# Reading a minibinder interface on a hydrogenase maturation factor

The target is a Ni,Fe-hydrogenase maturation factor from Thermoproteaceae, or possibly one domain of it. The site considered here is a mostly helical surface with a little adjoining loop.

Target sequence: MRVLVGYIGYLFKGDCAVGLRAGELLRGRGVEAVELSGDVFTMVDELMKLKPEKLILVGAAQRGRRPGAVEVYKFTPRSFGSPLEINDALRPSLEGRISLEDLLIGLSVLGRPTDEIYVVECEPPRPDPVVGLSPEGEKCAEELAKRAEELYVQA

Starting binder, a 68-residue minibinder: SLLDELEEEFPEKAQVIKQLLRAFRFFKKRKDEEKVKYYAKNIKYYLEDFEDHEEVYEEILKELEENQ

Structure prediction before any mutation:
Amino acid sequence: MRVLVGYIGYLFKGDCAVGLRAGELLRGRGVEAVELSGDVFTMVDELMKLKPEKLILVGAAQRGRRPGAVEVYKFTPRSFGSPLEINDALRPSLEGRISLEDLLIGLSVLGRPTDEIYVVECEPPRPDPVVGLSPEGEKCAEELAKRAEELYVQA
Amino acid sequence: SLLDELEEEFPEKAQVIKQLLRAFRFFKKRKDEEKVKYYAKNIKYYLEDFEDHEEVYEEILKELEENQ
């Protein structure tokens, strides 16, 4: 069974880069992990070509939770009622920035490589426009890697 | 491109059409006929606002009908 970790992060917005650090840790532990980058169409197309049977997505997501909160859940596609609603949901990705939230919308709209998609995300403690993780961000990256590895070995 | 010219005049509507075209092309490449029909229908709906921009209108309409 092919299990894949896809990690995503934005280097220039502080702790929004925790997914990149988590991916680095996972690859150092022998986990098959790939960086997802580019716009949402590109990322979903790449995932469809890789054809994982289980996909674990890792990164920061700003959802208004306690700073550094880590959440693990199985992805359920979101429904959209109209092309206008889809456009509003995908607009940030088409403007040259991409986040884990945008990828999840893309998987809902464009399709999934598998039904077995799990998300390991954290609320970035400091999403300021700087390069580098805070000490709290480093702890988040370690927890993200731990939780993703647990899902990876359960295959 | 002609759609880029439309975007200067009608940025929001052109953006919707550009996004729908990317989705249309994505599903056409994957041969998902149901989704291809869905996006083609929605693109045609938004194109009705631009019938007086004949070059853009006809170019896009040709692409929507090219493989069928």

The site draws on three stretches of the target: D39 to K49, S82 to E95, and V109 with L110. All structures and binding effects described here are computed, not measured. Each mutant is built on and compared with the baseline, meaning the best design so far. Replacements are always in the binder. The first baseline is the starting design, whose position on the target cannot be predicted reliably.

## Helix 2 and the target's helical surface

R30Q is predicted to be unfavorable for binding. It exchanges a long, positive side chain on the binder's helix 2 for a shorter, neutral amide. Neither version settles into a reliable position on the target, so no contact can explain the loss. R30 stays.

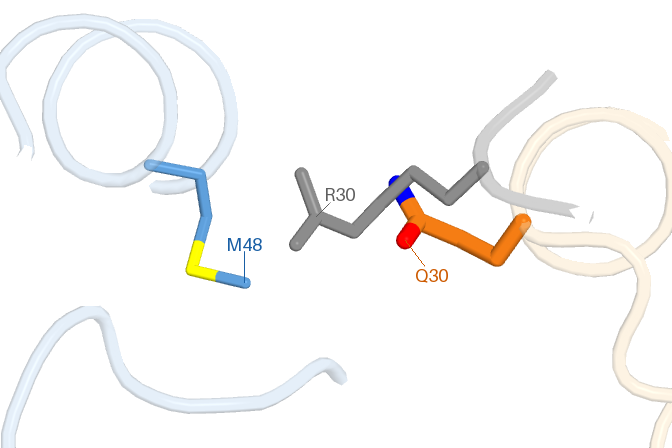
R30Q near target M48, with the old side chain in gray, the new one in orange and target residues in blue. Here and below, any dashes link polar atoms that lie close in one sampled model; some don't hold up in repeat predictions, and the text doesn't count them.

R22I, compared with the baseline, produces looser predicted binding. This replacement, also on helix 2, trades a charge for a branched hydrocarbon. The placement is again uncertain before and after, leaving the cause open, and R22 is retained.

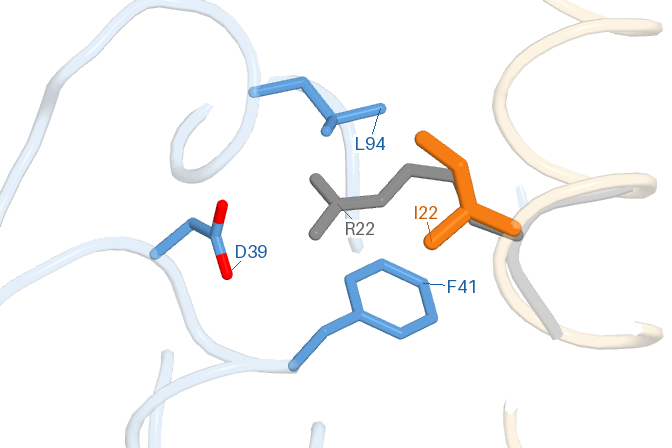
R22I with target D39, F41 and L94.

The Q19L mutant's predicted grip on the target is far tighter than before. The binder now has a well-defined position, with L19 on helix 2 nestled among target F41, I86, N87, L90 and L94. This patch is mostly hydrophobic. Burying a glutamine there would strip water from its amide with few partners to compensate, whereas leucine carries no such cost. That probably explains the gain. Q19L becomes the baseline.

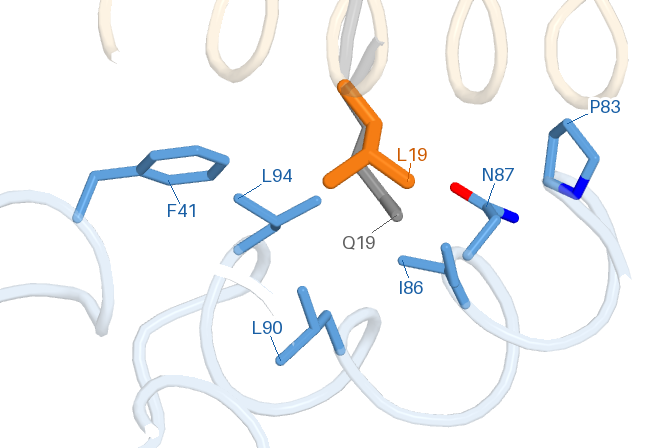
Q19L with target F41, I86, N87, L90 and L94.

With L20I, the modelled association seems to deteriorate sharply. Binder L20 rests against target P83, but I20 keeps no consistent contact, and binder Q15 also loses its hydrogen bond and packing with target R91. Leucine and isoleucine have the same atoms, yet isoleucine branches closer to the backbone and is less at home in a helix. Shape therefore seems to matter here, and L20 stays.

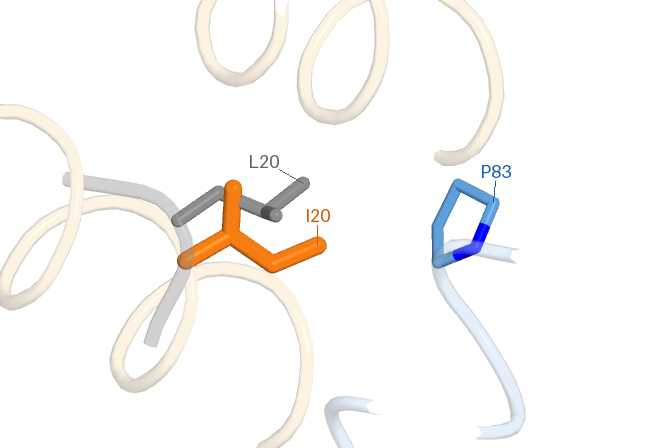
L20I beside target P83.

The L19K mutant is predicted to engage the target far less strongly than the baseline does. The leucine's contacts with target F41, I86, N87, L90 and L94 give way to an uncertain placement of the whole binder. A charged amine is costly to bury among hydrocarbons. Taken with the original glutamine, this suggests that position 19 needs a nonpolar side chain, and L19 is kept.

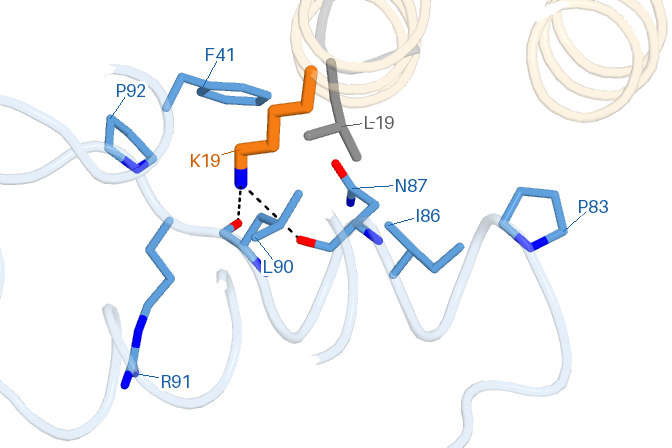
L19K with target residues including F41, I86, N87 and L90.

## Helices 2 and 3 at the edges of the site

In a word, the prediction for K29H/Y46R is worse, and by a large margin. On helix 2, binder K29 forms a salt bridge with target D45, though it also sits near the like-charged target K49. H29 makes no lasting contact. On helix 3, binder Y46 lies against target L84, which R46 only grazes. Binder Q15 also stops packing against target R91. Either replacement could be responsible, and neither is carried forward.

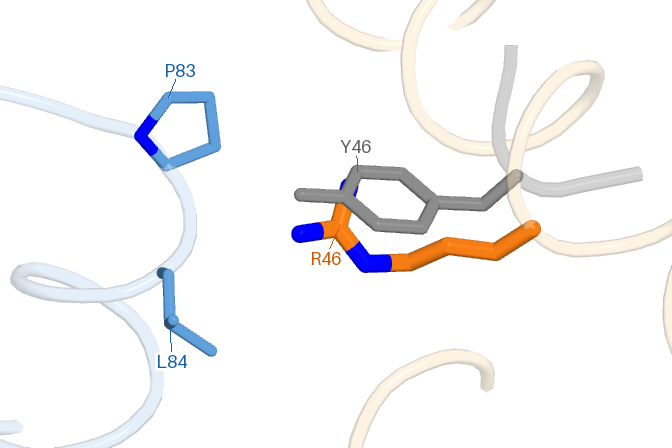
The Y46R replacement of K29H/Y46R, with target P83 and L84.

F27K/Y38D is predicted to be neutral for binding. Binder F27, on helix 2, leans on target L110. K27 preserves that contact, plausibly through its hydrocarbon stem, and adds a hydrogen bond to the L110 backbone. On helix 3, Y38 only brushes target S82 and P83, and D38 has no regular partner.

The rest of the interface shifts. Binder E12 reaches target L84 but approaches the like-charged D88, and binder V16 gains target P83. Binder L19 loses target L90 and L94, while binder Q15 no longer packs against target R91. These gains and losses may cancel. The baseline is unchanged.

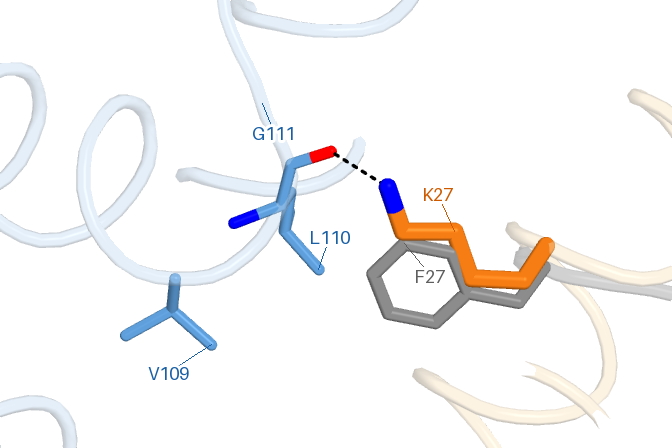
The F27K replacement of F27K/Y38D, with target V109, L110 and G111.

## Around target D45, M48 and L84

R30Y produces tighter predicted binding than the baseline. Binder R30 makes only glancing contact with target M48, whereas Y30 lies against it and hydrogen-bonds to target D45. A ring with a polar group suits this spot, where a methionine sits beside a carboxylate. The new contacts apparently outweigh the loss of binder Q15's hydrogen bond and packing with target R91. R30Y joins Q19L in the baseline.

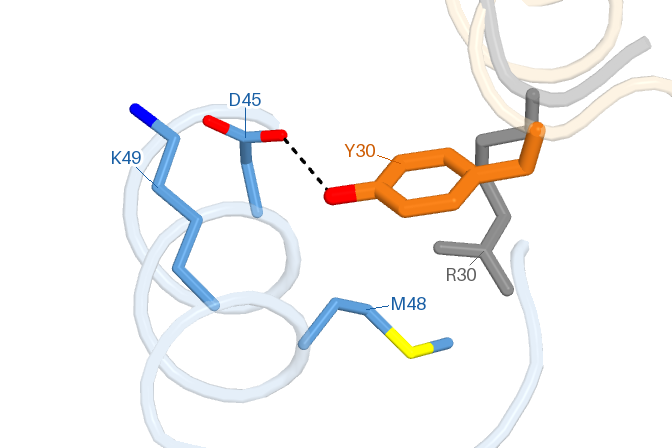
R30Y with target D45, M48 and K49.

The F26E/N42I mutant's computed grip is far looser than before. In the baseline, F26 on helix 2 spreads across target V44, D45, M48 and L110, and N42 on helix 3 touches target P83. The mutant has no dependable placement. Glutamate at 26 would put a negative charge on a largely hydrophobic surface next to target D45, which makes it a likely culprit. N42I is not tested alone, however, so the blame cannot be assigned. Both are discarded.

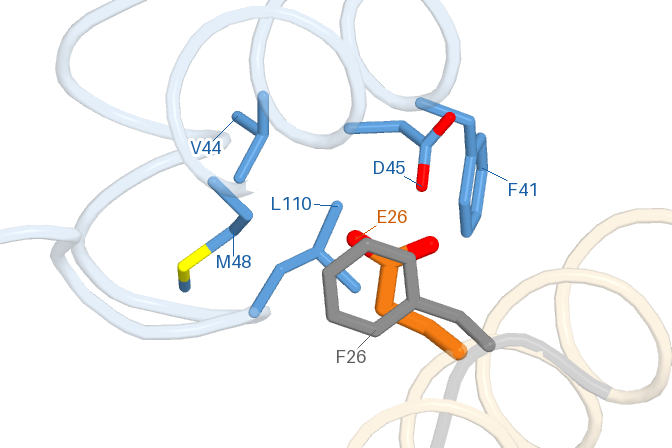
The F26E replacement of F26E/N42I, laid onto the earlier design's pose, with target F41, V44, D45, M48 and L110.

With K29R, the predicted association seems to hold. Arginine keeps the salt bridge to target D45 and is no longer close to target K49. Elsewhere, binder Q15 regains its hydrogen bond to target R91, while binder L19 loses target F41 and I86. Either long, positive side chain appears able to serve D45. With no clear gain, K29 remains.

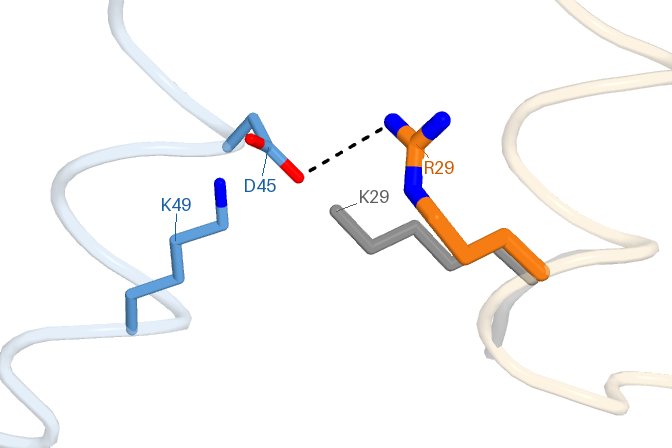
K29R with target D45 and K49.

The Y46K mutant is expected to engage the target much less strongly than the baseline does. The tyrosine's contact with target L84 disappears, lysine finds no stable substitute, and binder L19 loses target I86. A flexible, charged chain is probably a poor stand-in for a broad ring against leucine. This single replacement also suggests that position 46 could account for the earlier K29H/Y46R loss. Y46 stays.

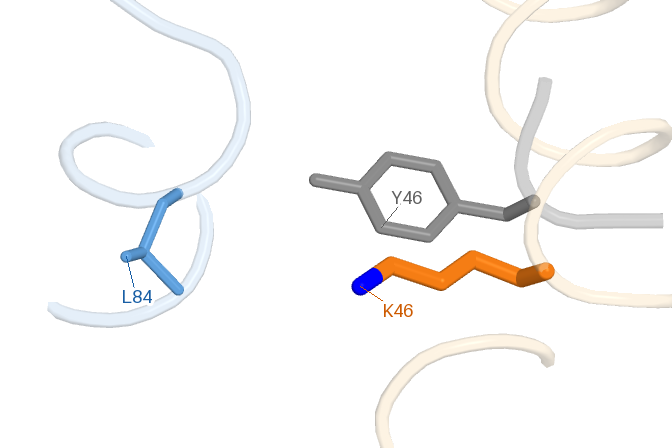
Y46K beside target L84.

The one-word forecast for Y30H is neutral. Like tyrosine, histidine hydrogen-bonds to target D45 and rests on target M48. The useful feature at position 30 thus seems to be a ring that can donate a hydrogen bond. The baseline keeps Y30.

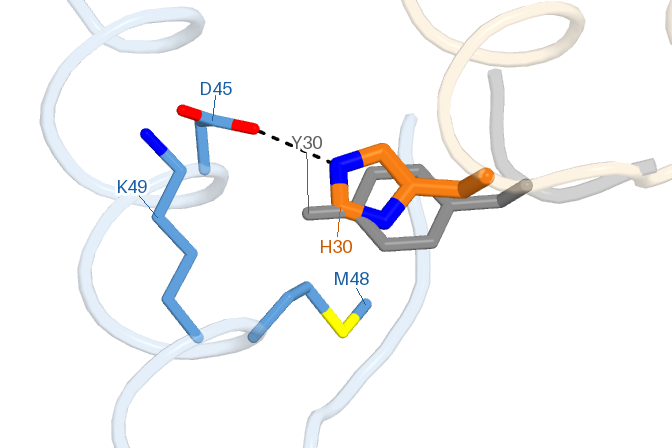
Y30H with target D45, M48 and K49.

Y30N/Y46I is predicted to be strongly unfavorable for binding. N30 holds neither target D45 nor M48, I46 fails to maintain the contact with target L84, and binder L19 again loses target I86. Both new side chains may simply be too short to reach where the tyrosines do. Their separate costs are unknown, and neither is adopted.

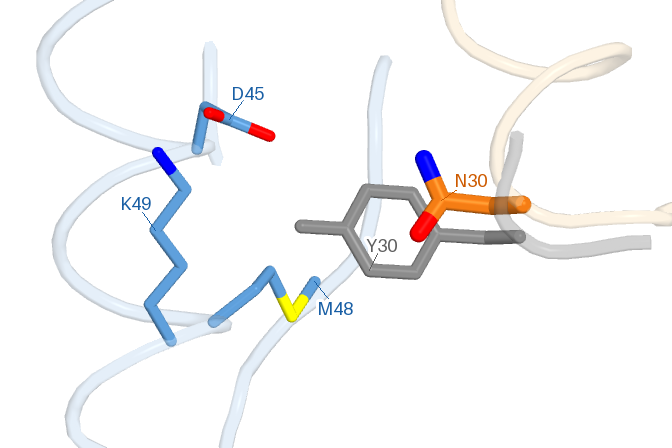
The Y30N replacement of Y30N/Y46I, with target D45, M48 and K49.

## Helix 2 along target N87, R91 and F41

V16N produces looser predicted binding than the baseline. Binder V16 sits against target L84 and N87. N16 trades that packing for a backbone hydrogen bond with N87 and a hydrogen bond to target R91. Binder Q15 and L19 also pick up contacts with R91, but L19 loses target I86 and binder A23 loses target F41.

New hydrogen bonds need not help, because polar groups give up bonds to water to form them. Here they apparently fail to repay the lost nonpolar contact, and V16N is set aside.

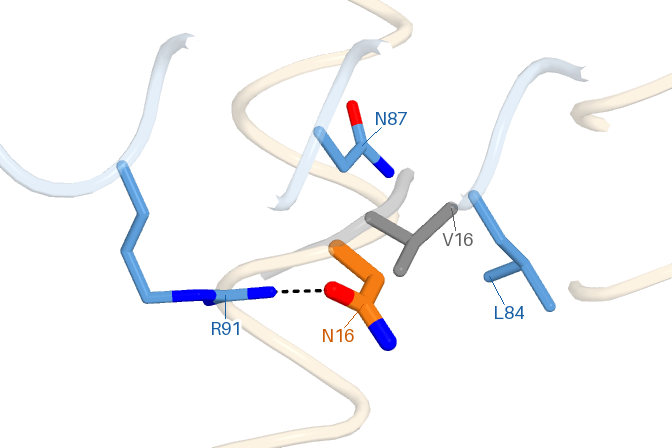
V16N with target L84, N87 and R91.

The Q15F/V16F mutant's predicted grip is tighter than before. Binder Q15 only skims target N87, R91 and L94, whereas F15 lies firmly against them. F16 keeps the valine's contacts with target L84 and N87 and extends to P83. Binder E12 also gains a salt bridge with target R91.

Aromatic rings can cover leucine and proline as well as the flat groups of asparagine and arginine. That broader coverage plausibly offsets what is lost: binder L19's contacts with target F41 and I86, and binder Y46's with target L84. The credit belongs to the pair, since neither is tested alone, and both enter the baseline.

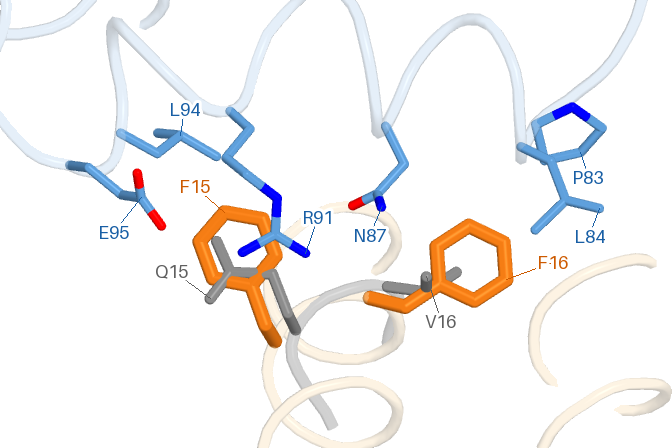
Q15F/V16F with target P83, L84, N87, R91, L94 and E95.

With A23K, the computed association seems to deteriorate severely. Binder A23, in the middle of helix 2, sits against target F41. With lysine there, the binder can no longer be placed reliably. Position 23 lies between binder L19 and F26 on the contact face, so the likely problem is a long, charged chain in a hydrophobic region. A23 is retained.

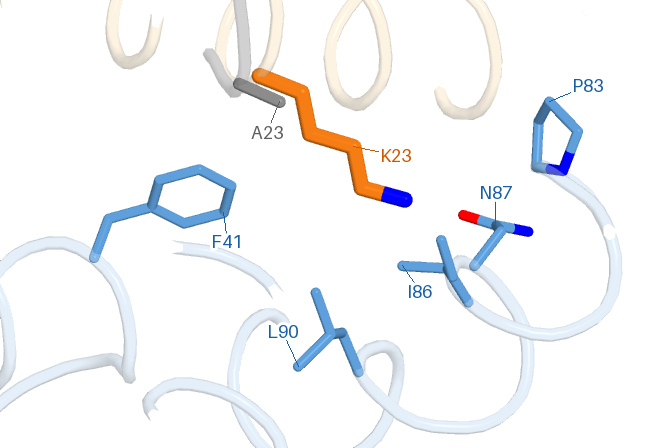
A23K with target residues including F41, I86 and L90.

The A23I mutant is predicted to engage the target about as strongly as the baseline does. Isoleucine keeps target F41 and also reaches target L110. Binder L19 regains F41, and binder L20 and Y46 touch target P83 while binder Y38 lets go of it. There is evidently room for some bulk, which points to charge as lysine's main problem. The added contacts bring no clear benefit, so A23 stays.

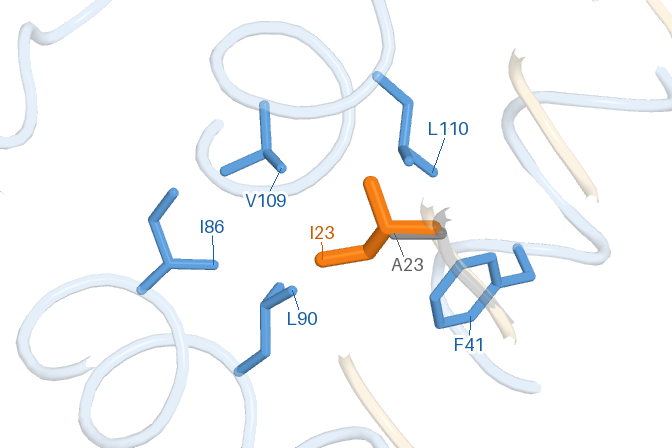
A23I with target residues including F41, V109 and L110.

## Helices 3 and 4

Summed up in a word, E54P is neutral in the prediction. Neither glutamate nor proline at this position on binder helix 4 makes sustained contact with the target. Proline often disrupts helices, but any such effect does not show in the outcome. E54 is kept.

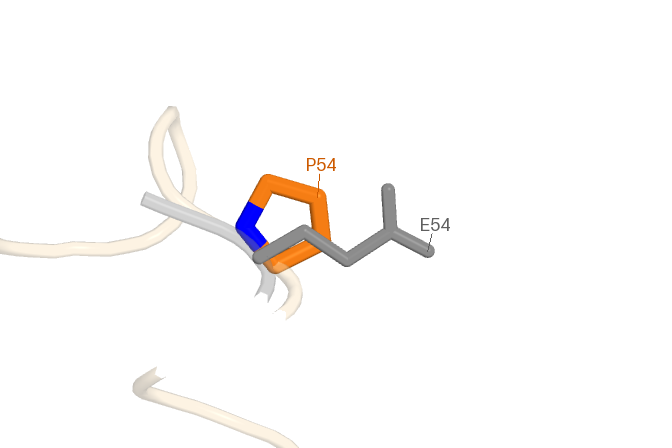
E54P, with no target residue close enough to be drawn.

K41A is predicted to be neutral for binding. Binder K41, on helix 3, has no regular target partner, and neither does alanine. Removing the charge therefore seems to cost the interface nothing, and the baseline stands.

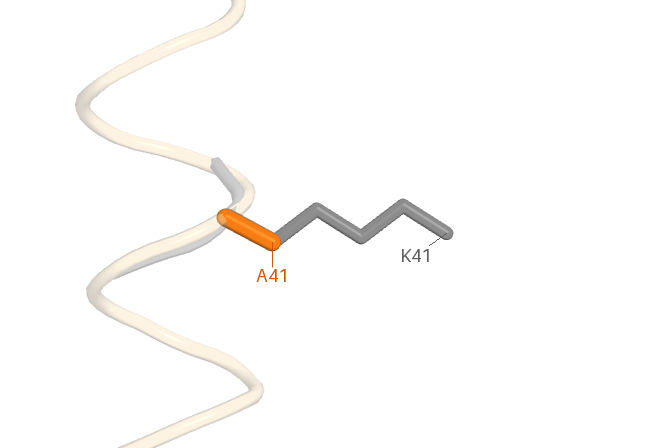
K41A, with no target residue near enough to appear.

## The whole interface

The best design carries Q15F/V16F/Q19L/R30Y. It is predicted to bind far better than the starting design, with a well-defined interface.

Its sequence: SLLDELEEEFPEKAFFIKLLLRAFRFFKKYKDEEKVKYYAKNIKYYLEDFEDHEEVYEEILKELEENQ

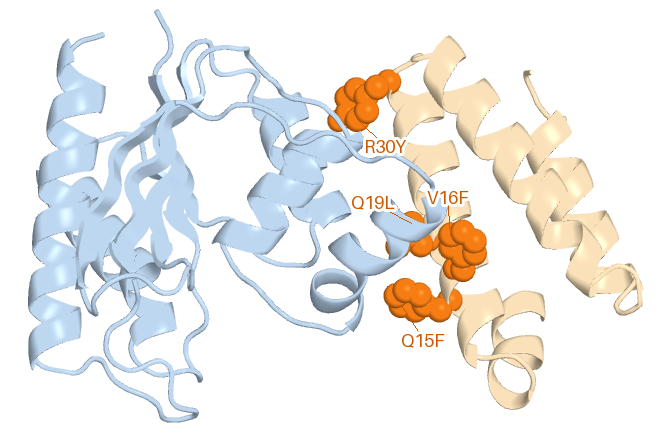
The whole final complex, with the target in pale blue, the binder in pale orange and the side chains that differ from the start as orange spheres.

The predictions favor a binder that lays a hydrophobic stripe along helix 2. Leucine at 19, against target N87, L90 and L94, brings the largest step forward. The phenylalanine pair at 15 and 16 covers target P83, L84, N87, R91 and L94. Position 23 takes a nonpolar residue, alanine or isoleucine, against target F41. Binder F26 spans target F41, V44, D45, M48 and L110, with binder F27 also resting on L110.

Around that stripe, the models favor polar partners matched to the target's charges. Binder E12 pairs with target R91, and binder R22 pairs with target D39 while lying against F41. Lysine or arginine at 29 serves target D45, and tyrosine or histidine at 30 bridges target D45 and M48. On helix 3, binder Y38 and N42 touch target P83. Binder L20 and Y46 are worth keeping, given the predicted losses on replacing them in earlier baselines, although neither holds a consistent target contact in the best design.

The predictions argue against lysine at 19, 23 or 46, isoleucine at 20, and trading nonpolar contact for hydrogen bonds at 16. A negative charge at 26 is also suspect, though it is only tested alongside another replacement.